# Substitutions in an antibody Fv against an EthD family reductase

The target is an EthD family reductase from Actinomycetes.

Target sequence: MAASARLIVMWSTPRDQAEFDRHYQEVHIPLARKVPGLRRYTLSKNILQVHGGEPLYLVAELDFDDTSALRKAFDMPEGKALTADTDVLAKNAEVRITVYELDDMLNDSGRA

Starting Fv, numbered sequentially along each chain: VH: EVQLQESGPGLVQPSQSLSITCTVSGFPLEDYEFHWVRQSPGKGLEWLGVIQLFGYLRYNAAFISRLSISKDNSKSQVFFKMNSLQTNDTAIYFCVRRDSQKPNEAYWGQGTLVTVSA VL: DVLMTQTPLSLPVSLGDQASISCRSSQTLLDSNGNTNLEWYLQKPGQSPKLLIYKVSNRFSGVPDRFSGSGSGTDFTLKISRVEAADLGVYYCFQRSSNTSTFGGGTKLEIK

The predicted pose of the binder on its target:
């Protein structure tokens, strides 16, 4: 069953890129991997800005079965630890965070 | 109906910690952001911080070292804690509900007076 | 942090006068999406602040059209075309950015 809820985290260029990268790798990723119910966790590589907007430095996507699973995960100690660490990173870089449900526009044969 | 009610200690001694609970009703807590604002005679309104959806936090830089905000969605409560109070922290403290999707909405509690006095 | 400077601090008027209140920010409030989240509040004694204007110039529901907001960038104005007794109190401008939020120092609208 495909995950139907996504948290997307969009980071602008950090003020101190070396420290941001070090903290992300050494602290943030390990915390994110502990989040319960997480079905998929990806970080962007080689971002190309095609059109408009401010440049993005890093995009993280965290997928859950549904919005209920996502909300439950962030009420747990592991989810709270992740949001606390996101606030630490946010001192170094601007961040936009959005949650949305997924509607698979290629796989709606049958009952969808 | 949307309601927010702050509950605090009233009187606090210097150097002590302040804890205020905002109890909400008429809506699901988890869908909204909650800002904390205080009002004092000398400084008017001051924004202190916000707890956003999923527990993301922002704090006023002047308060970040002694302020923590949290929530419990199952109790419909938002919590405010500030350490190391001094007499100039005497103020009315408000919780405020905002909707990140509706810029034209702000619901304020009645506020709770906190007096810091020896 | 964004500083918000309101002038005047006290504005004595006669009923029926026009009133004008200025708010200046220490940096542009125009965000990367083209939005300016600048608000105006009125607080009467013993009451919580009430929203009058959002996004610079949009009146909140039920706010009379004698209230108008204008401005851009760093300079903003609230005008009241004909002051009524119900308009007396303290007016605050307020900016909401992606990082922090800031109130102006307030302007007391009072009878001469």
């Amino acid at each position: 069953m495909a995950a139907s809820a996504r948290l997307i985290v969009m980071w602008s260029t950090p003020r101190d890129q070396a420290e941001f990268d070090r903290h992300y790798q050494e602290v943030h990723i390990p915390l994110a991997r502990k989040v319960p119910g997480l079905r998929r966790y990806t970080l962007s590589k080689n971002i190309l800005q095609v059109h408009g907007g401010e440049p993005l430095y890093l995009v993280a996507e965290l997928d859950f079965d549904d919005t209920s699973a996502l909300r439950k995960a962030f009420d747990m100690p592991e989810g709270k630890a992740l949001t606390a660490d996101t606030d630490v990173l946010a001192k170094n870089a601007e961040v936009r965070i959005t949650v949305y449900e997924l509607d698979d526009m290629l796989n709606d044969s049958g009952r969808a | 109906e949307v309601q927010l009610q702050e509950s605090g200690p009233g009187l606090v001694q210097p150097s002590q910690s302040l804890s205020i609970t905002c109890t909400v009703s008429g809506f699901p807590l988890e869908d909204y952001e909650f800002h904390w604002v205080r009002q004092s005679p000398g400084k008017g309104l001051e924004w202190l911080g916000v707890i956003q959806l999923f527990g993301y936090l922002r704090y006023n830089a002047a308060f970040i070292s002694r302020l923590s905000i949290s929530k419990d969605n199952s109790k419909s409560q938002v919590f405010f804690k500030m350490n190391s109070l001094q007499t100039n922290d005497t103020a009315i403290y408000f919780c405020v509900r905002r909707d990140s999707q509706k810029p034209n909405e702000a619901y304020w509690g009645q506020g709770t007076l906190v007096t810091v006095s020896a | 942090d964004v500083l918000m400077t309101q002038t005047p601090l006290s504005l004595p008027v006669s009923l029926g006068d026009q009133a004008s209140i200025s708010c200046r920010s220490s940096q542009t409030l125009l965000d990367s999406n083209g939005n300016t989240n600048l608000e105006w509040y009125l607080q009467k004694p013993g009451q919580s602040p009430k929203l009058l204007i959002y996004k610079v110039s949009n009146r909140f529901s039920g706010v009379p059209d004698r209230f108008s907001g204008s401005g851009s960038g760093t300079d903003f104005t609230l005008k009241i075309s004909r002051v009524e007794a119900a308009d007396l109190g303290v007016y605050y401008c307020f900016q909401r950015s992606s990082n922090t939020s800031t109130f102006g120092g307030g302007t007391k609208l009072e009878i001469k």

None of these binders has been made or tested; the structures and binding effects are all predictions.

## 1. Heavy-chain L57F

If heavy-chain L57F is introduced, binding is predicted to weaken. L57 lies in CDR-H2 and makes a backbone hydrogen bond to target D87. Phenylalanine could in principle do the same, but the mutant has no reliable modelled placement, so the contacts cannot explain the loss. The parent sequence is unchanged.

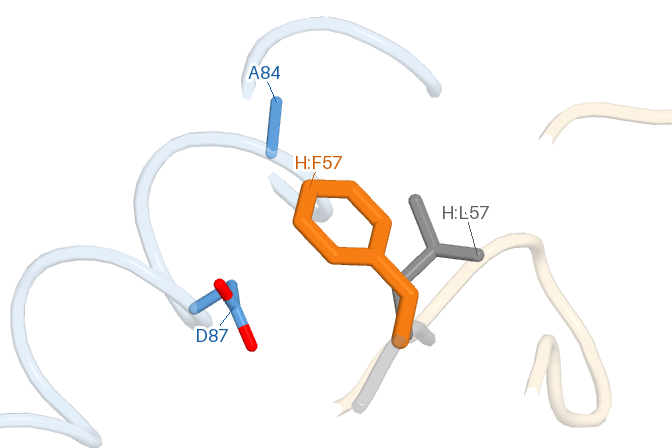
Heavy-chain L57F near target A84 and D87, with the old side chain gray, the new one orange and target residues blue. Only one of the repeated predictions is pictured each time, with dashes for its possible hydrogen bonds; only those that persist from model to model count as bonds in the text.

## 2. Heavy-chain Y56W

In this model, heavy-chain Y56W appears to leave the Fv worse at binding. The CDR-H2 tyrosine rests against target T83, T86 and I97, whereas the tryptophan mutant cannot be positioned with confidence. The larger indole may be too bulky for that space, and it is not carried forward.

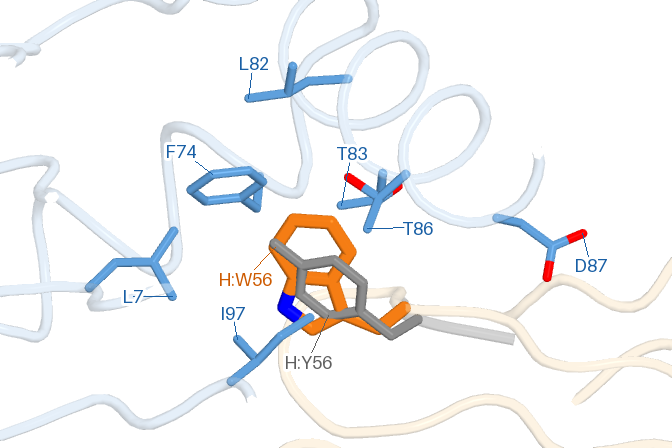
Heavy-chain Y56W among target residues including L7, F74, T83, T86 and I97.

## 3. Light-chain N99T

One would expect the light-chain N99T mutant to bind about as tightly as the parent sequence. This CDR-L3 asparagine hydrogen-bonds to target E94, and threonine packs against that residue instead. The trade seems roughly even in this background, and N99 stays.

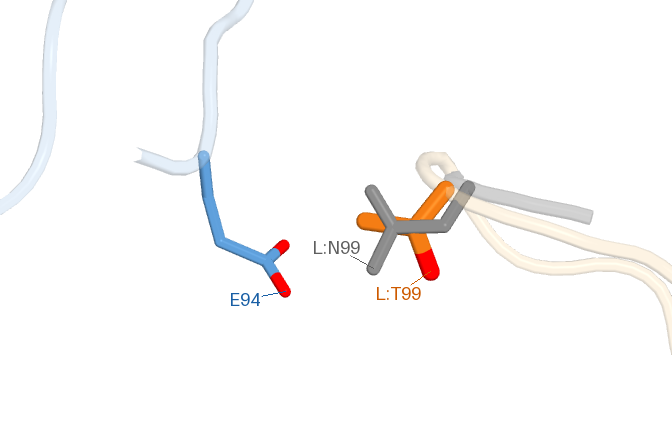
Light-chain N99T beside target E94.

## 4. Heavy-chain F54Y

With heavy-chain F54Y introduced, predicted binding stays about the same. F54, in CDR-H2, lies against target L70, R71, F74 and V99, a largely hydrophobic patch. Tyrosine preserves the ring, which may be why it is tolerated, although the mutant's placement is too uncertain to say where the hydroxyl goes. The parent sequence keeps F54.

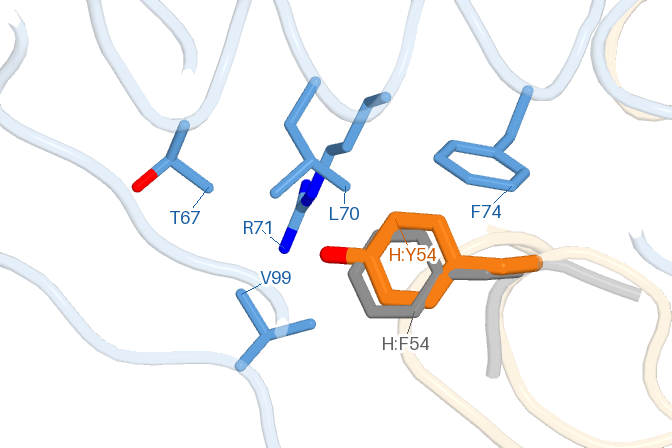
Heavy-chain F54Y with target T67, L70, R71, F74 and V99.

## 5. Heavy-chain L57K

In the model, heavy-chain L57K appears to improve binding. The backbone hydrogen bond to target D87 persists and nothing new forms, so the contacts do not account for the gain. A positive charge near the aspartate might help, but no salt bridge appears. L57K enters the parent sequence.

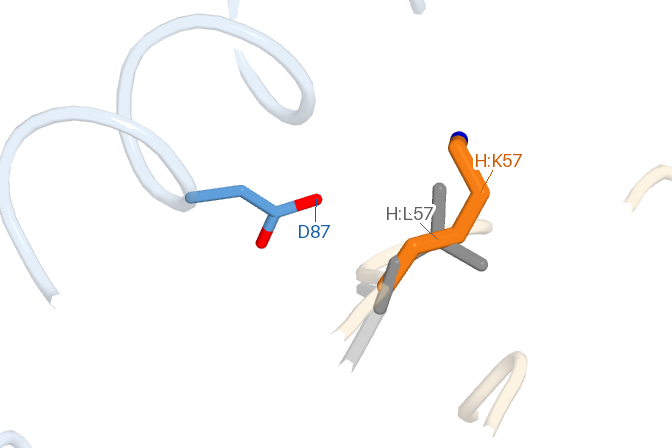
Heavy-chain L57K beside target D87.

## 6. Heavy-chain Y56F/R58F

One would expect the heavy-chain Y56F/R58F mutant to bind far more tightly than the parent sequence. Without its hydroxyl, the ring at 56 keeps target T83, T86 and I97 and also reaches the hydrophobic L7 and F74. Further along CDR-H2, R58 has no stable partner, whereas F58 lies against target D87, A90 and V95.

The surrounding contacts rearrange too. Backbone hydrogen bonds form from heavy-chain G55 to target T83 and from heavy-chain Y59 to target D87 and K91. Meanwhile, heavy-chain D31 loses its salt bridge to target R71, heavy-chain F54 leaves target F74, and heavy-chain K57 gives up its backbone bond to target D87.

Better burial of nonpolar surface plausibly outweighs these losses, though neither substitution can be credited alone. Both join the parent sequence.

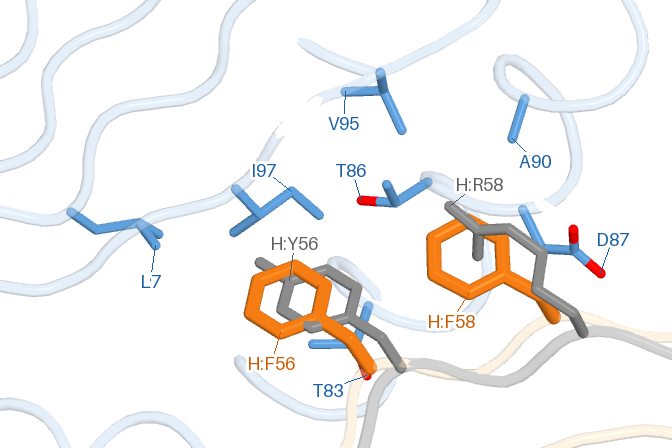
Heavy-chain Y56F/R58F with target L7, T83, T86, D87, A90, V95 and I97.

## 7. Heavy-chain G55A

If heavy-chain G55A is introduced, binding is expected to weaken. The glycine's backbone hydrogen bond to target T83 gives way to a glancing contact. Glycine allows backbone angles that alanine disfavors, and CDR-H2 may need that freedom here. G55 is retained.

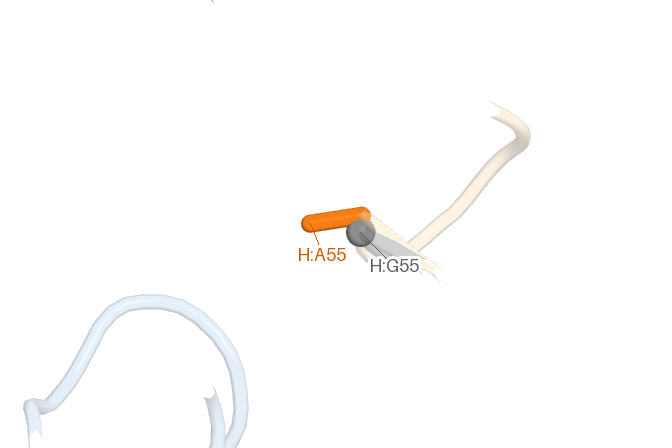
Heavy-chain G55A, with no target residue close enough to be drawn.

## 8. Light-chain N99L

As modelled, light-chain N99L appears to make the Fv a weaker binder. In the current parent sequence, N99 hydrogen-bonds to the backbone of target A90, A93 and V95, packs against A90 and E94, and makes a backbone hydrogen bond to E94. Leucine offers only packing, against target T86, A90 and V95.

The Fv also shifts. Heavy-chain K57 gains a salt bridge to target D75 but approaches the like-charged K80, and heavy-chain F56 trades target I97 for V99. Heavy-chain G55 and F58 lose their respective contacts with target T83 and A90. The amide probably helps hold the Fv in register, and N99 stays.

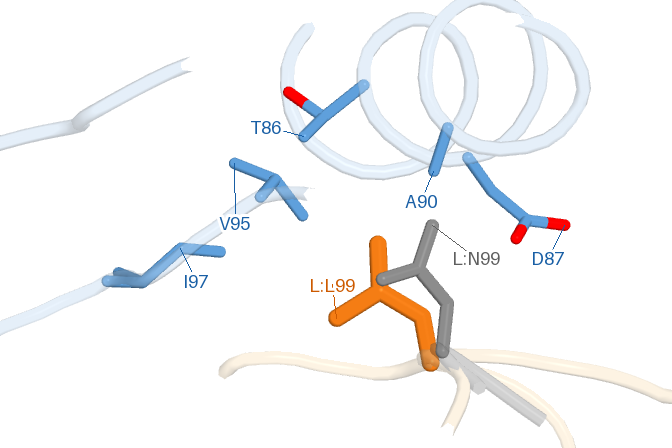
Light-chain N99L with target T86, D87, A90, V95 and I97, the old binder superimposed on the new pose.

## 9. Heavy-chain F54Q/light-chain N99K

One would expect heavy-chain F54Q/light-chain N99K to bind far more weakly than the parent sequence. No dependable pose emerges for this mutant. Glutamine removes the ring that covers target L70, R71 and V99, while lysine replaces the compact amide that bonds to the target backbone. Either loss could matter, and neither substitution is kept.

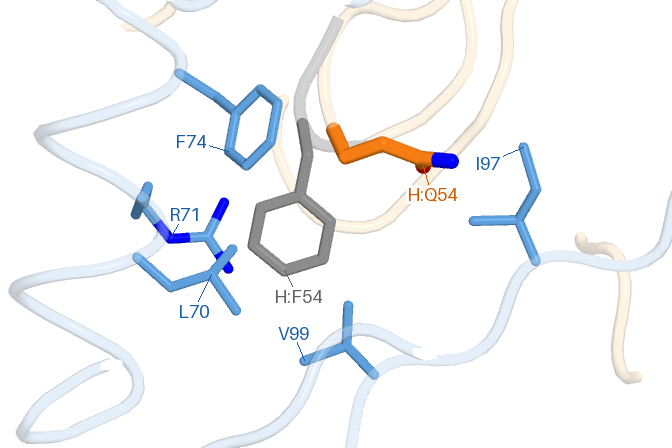
Heavy-chain F54Q with target L70, R71, F74, I97 and V99, the mutant superimposed on the earlier design's pose.

## 10. Light-chain N99V/T100V

If light-chain N99V/T100V is introduced, predicted binding falls sharply. V99 only grazes target E94 and V95, and its CDR-L3 neighbor V100 loses the threonine's faint contact with target K91. The backbone bonds from heavy-chain G55 to target T83 and heavy-chain Y59 to target D87 also disappear. Losing the amide is a likely contributor, given N99L, but the share due to T100V is unknown. The parent sequence stands.

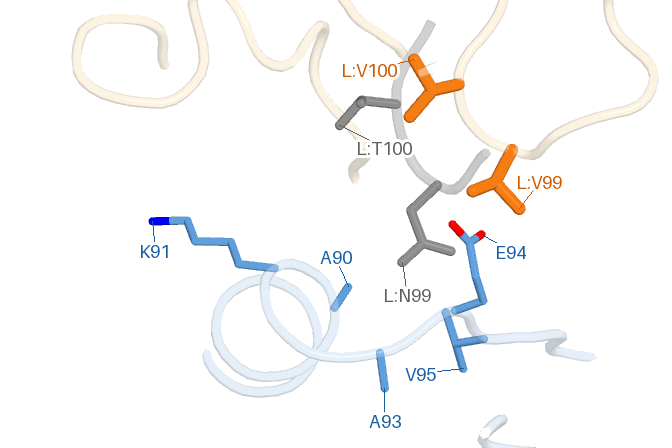
Light-chain N99V/T100V with target A90, K91, A93, E94 and V95.

## 11. Heavy-chain K57F

In this model, heavy-chain K57F appears to leave the Fv better at binding. Lysine by now only brushes target T83 and D87, whereas phenylalanine lies along the helix against T83, A84 and D87. Light-chain S32 also gains contact with target E54. K57F is carried forward.

The same phenylalanine is unfavorable in mutant 1. The two backgrounds differ only by heavy-chain Y56F/R58F, so those neighbors presumably seat the loop in a way that lets this ring reach the helix.

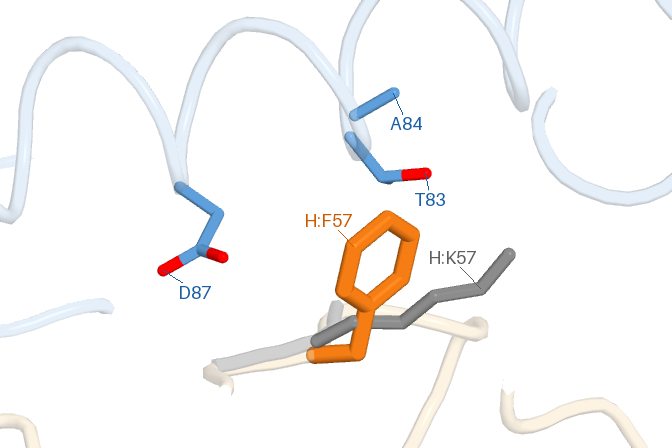
Heavy-chain K57F with target T83, A84 and D87.

## 12. Light-chain N33D

One would expect the light-chain N33D mutant to bind about as well as the parent sequence. This CDR-L1 position packs against target R96 either way, and its hydrogen bond becomes a salt bridge. The cost of desolvating the charges may cancel their attraction. N33 remains.

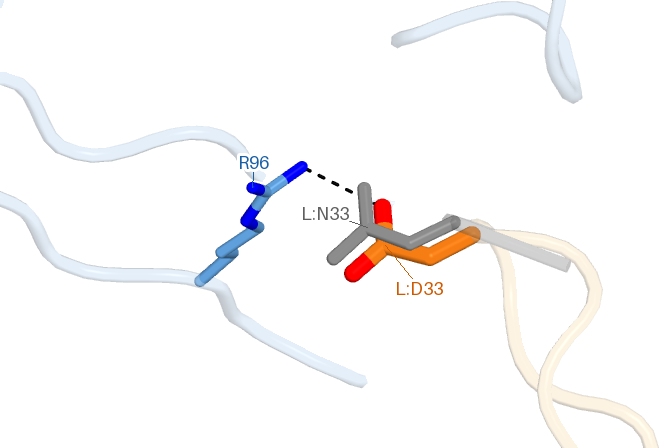
Light-chain N33D beside target R96.

## 13. Light-chain D31N

If light-chain D31N is introduced, computed binding stays about the same. Neither residue engages the target consistently from this CDR-L1 position. Light-chain S32 loses its contact with target E54, which suggests that contact contributes little. The substitution is not adopted.

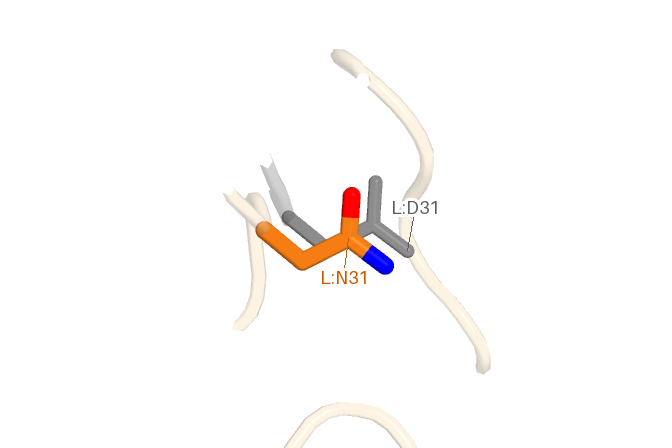
Light-chain D31N, with no target residue near enough to be shown.

## 14. Heavy-chain F57Y/Y59D

In the model, heavy-chain F57Y/Y59D appears to leave binding no better or worse. Y57 keeps target A84 and D87 but loses T83, and heavy-chain F58 loses target D87. D59 retains the backbone bond to target K91 and adds a salt bridge there, but the bond to target D87 gives way to a close approach of like charges. Gains and losses may cancel, and neither substitution is kept.

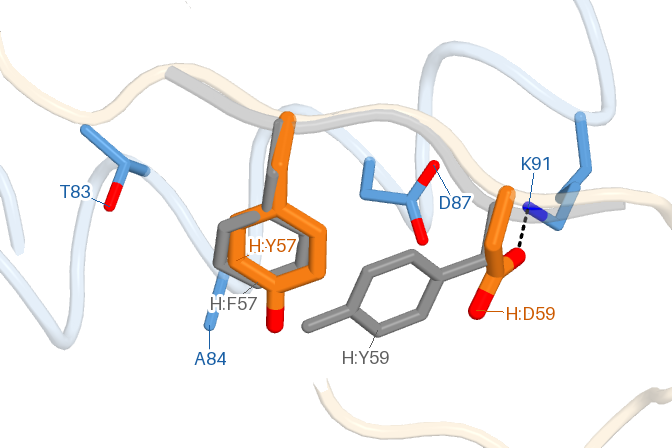
Heavy-chain F57Y/Y59D with target T83, A84, D87 and K91.

## The final design and what the target favors

The best design carries heavy-chain Y56F/L57F/R58F with an unchanged light chain, and is predicted to bind far better than the starting Fv.

Final sequence: VH: EVQLQESGPGLVQPSQSLSITCTVSGFPLEDYEFHWVRQSPGKGLEWLGVIQLFGFFFYNAAFISRLSISKDNSKSQVFFKMNSLQTNDTAIYFCVRRDSQKPNEAYWGQGTLVTVSA VL: DVLMTQTPLSLPVSLGDQASISCRSSQTLLDSNGNTNLEWYLQKPGQSPKLLIYKVSNRFSGVPDRFSGSGSGTDFTLKISRVEAADLGVYYCFQRSSNTSTFGGGTKLEIK

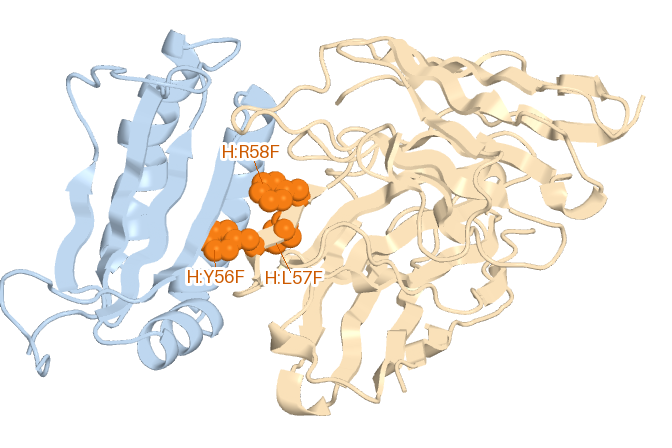
The final complex, with the target pale blue, the binder pale orange and side chains that differ from the start as orange spheres.

The predictions favor an aromatic CDR-H2 spread across the target's helices and adjoining strands. Heavy-chain F54 covers target T67, L70, R71 and V99, and heavy-chain F56 reaches target L7, F74 and I97. Heavy-chain F57 and F58 follow the target helix from T83 to A90, with F57 favored only once its two neighbors are phenylalanines. Glycine is preferred to alanine at heavy-chain 55, and heavy-chain Y59 supplies backbone bonds to target D87 and K91.

On the light chain, the predictions favor asparagine at 99, bonded to the target backbone at A90, A93 and V95, while position 33 accepts asparagine or aspartate against target R96. They argue against tryptophan at heavy-chain 56, hydrophobic replacements at light-chain 99, and giving up the heavy-chain F54 ring and light-chain N99 amide together. Mutants that add salt bridges show no net predicted gain; well-fitted rings and hydrogen bonds involving the backbone appear to matter more.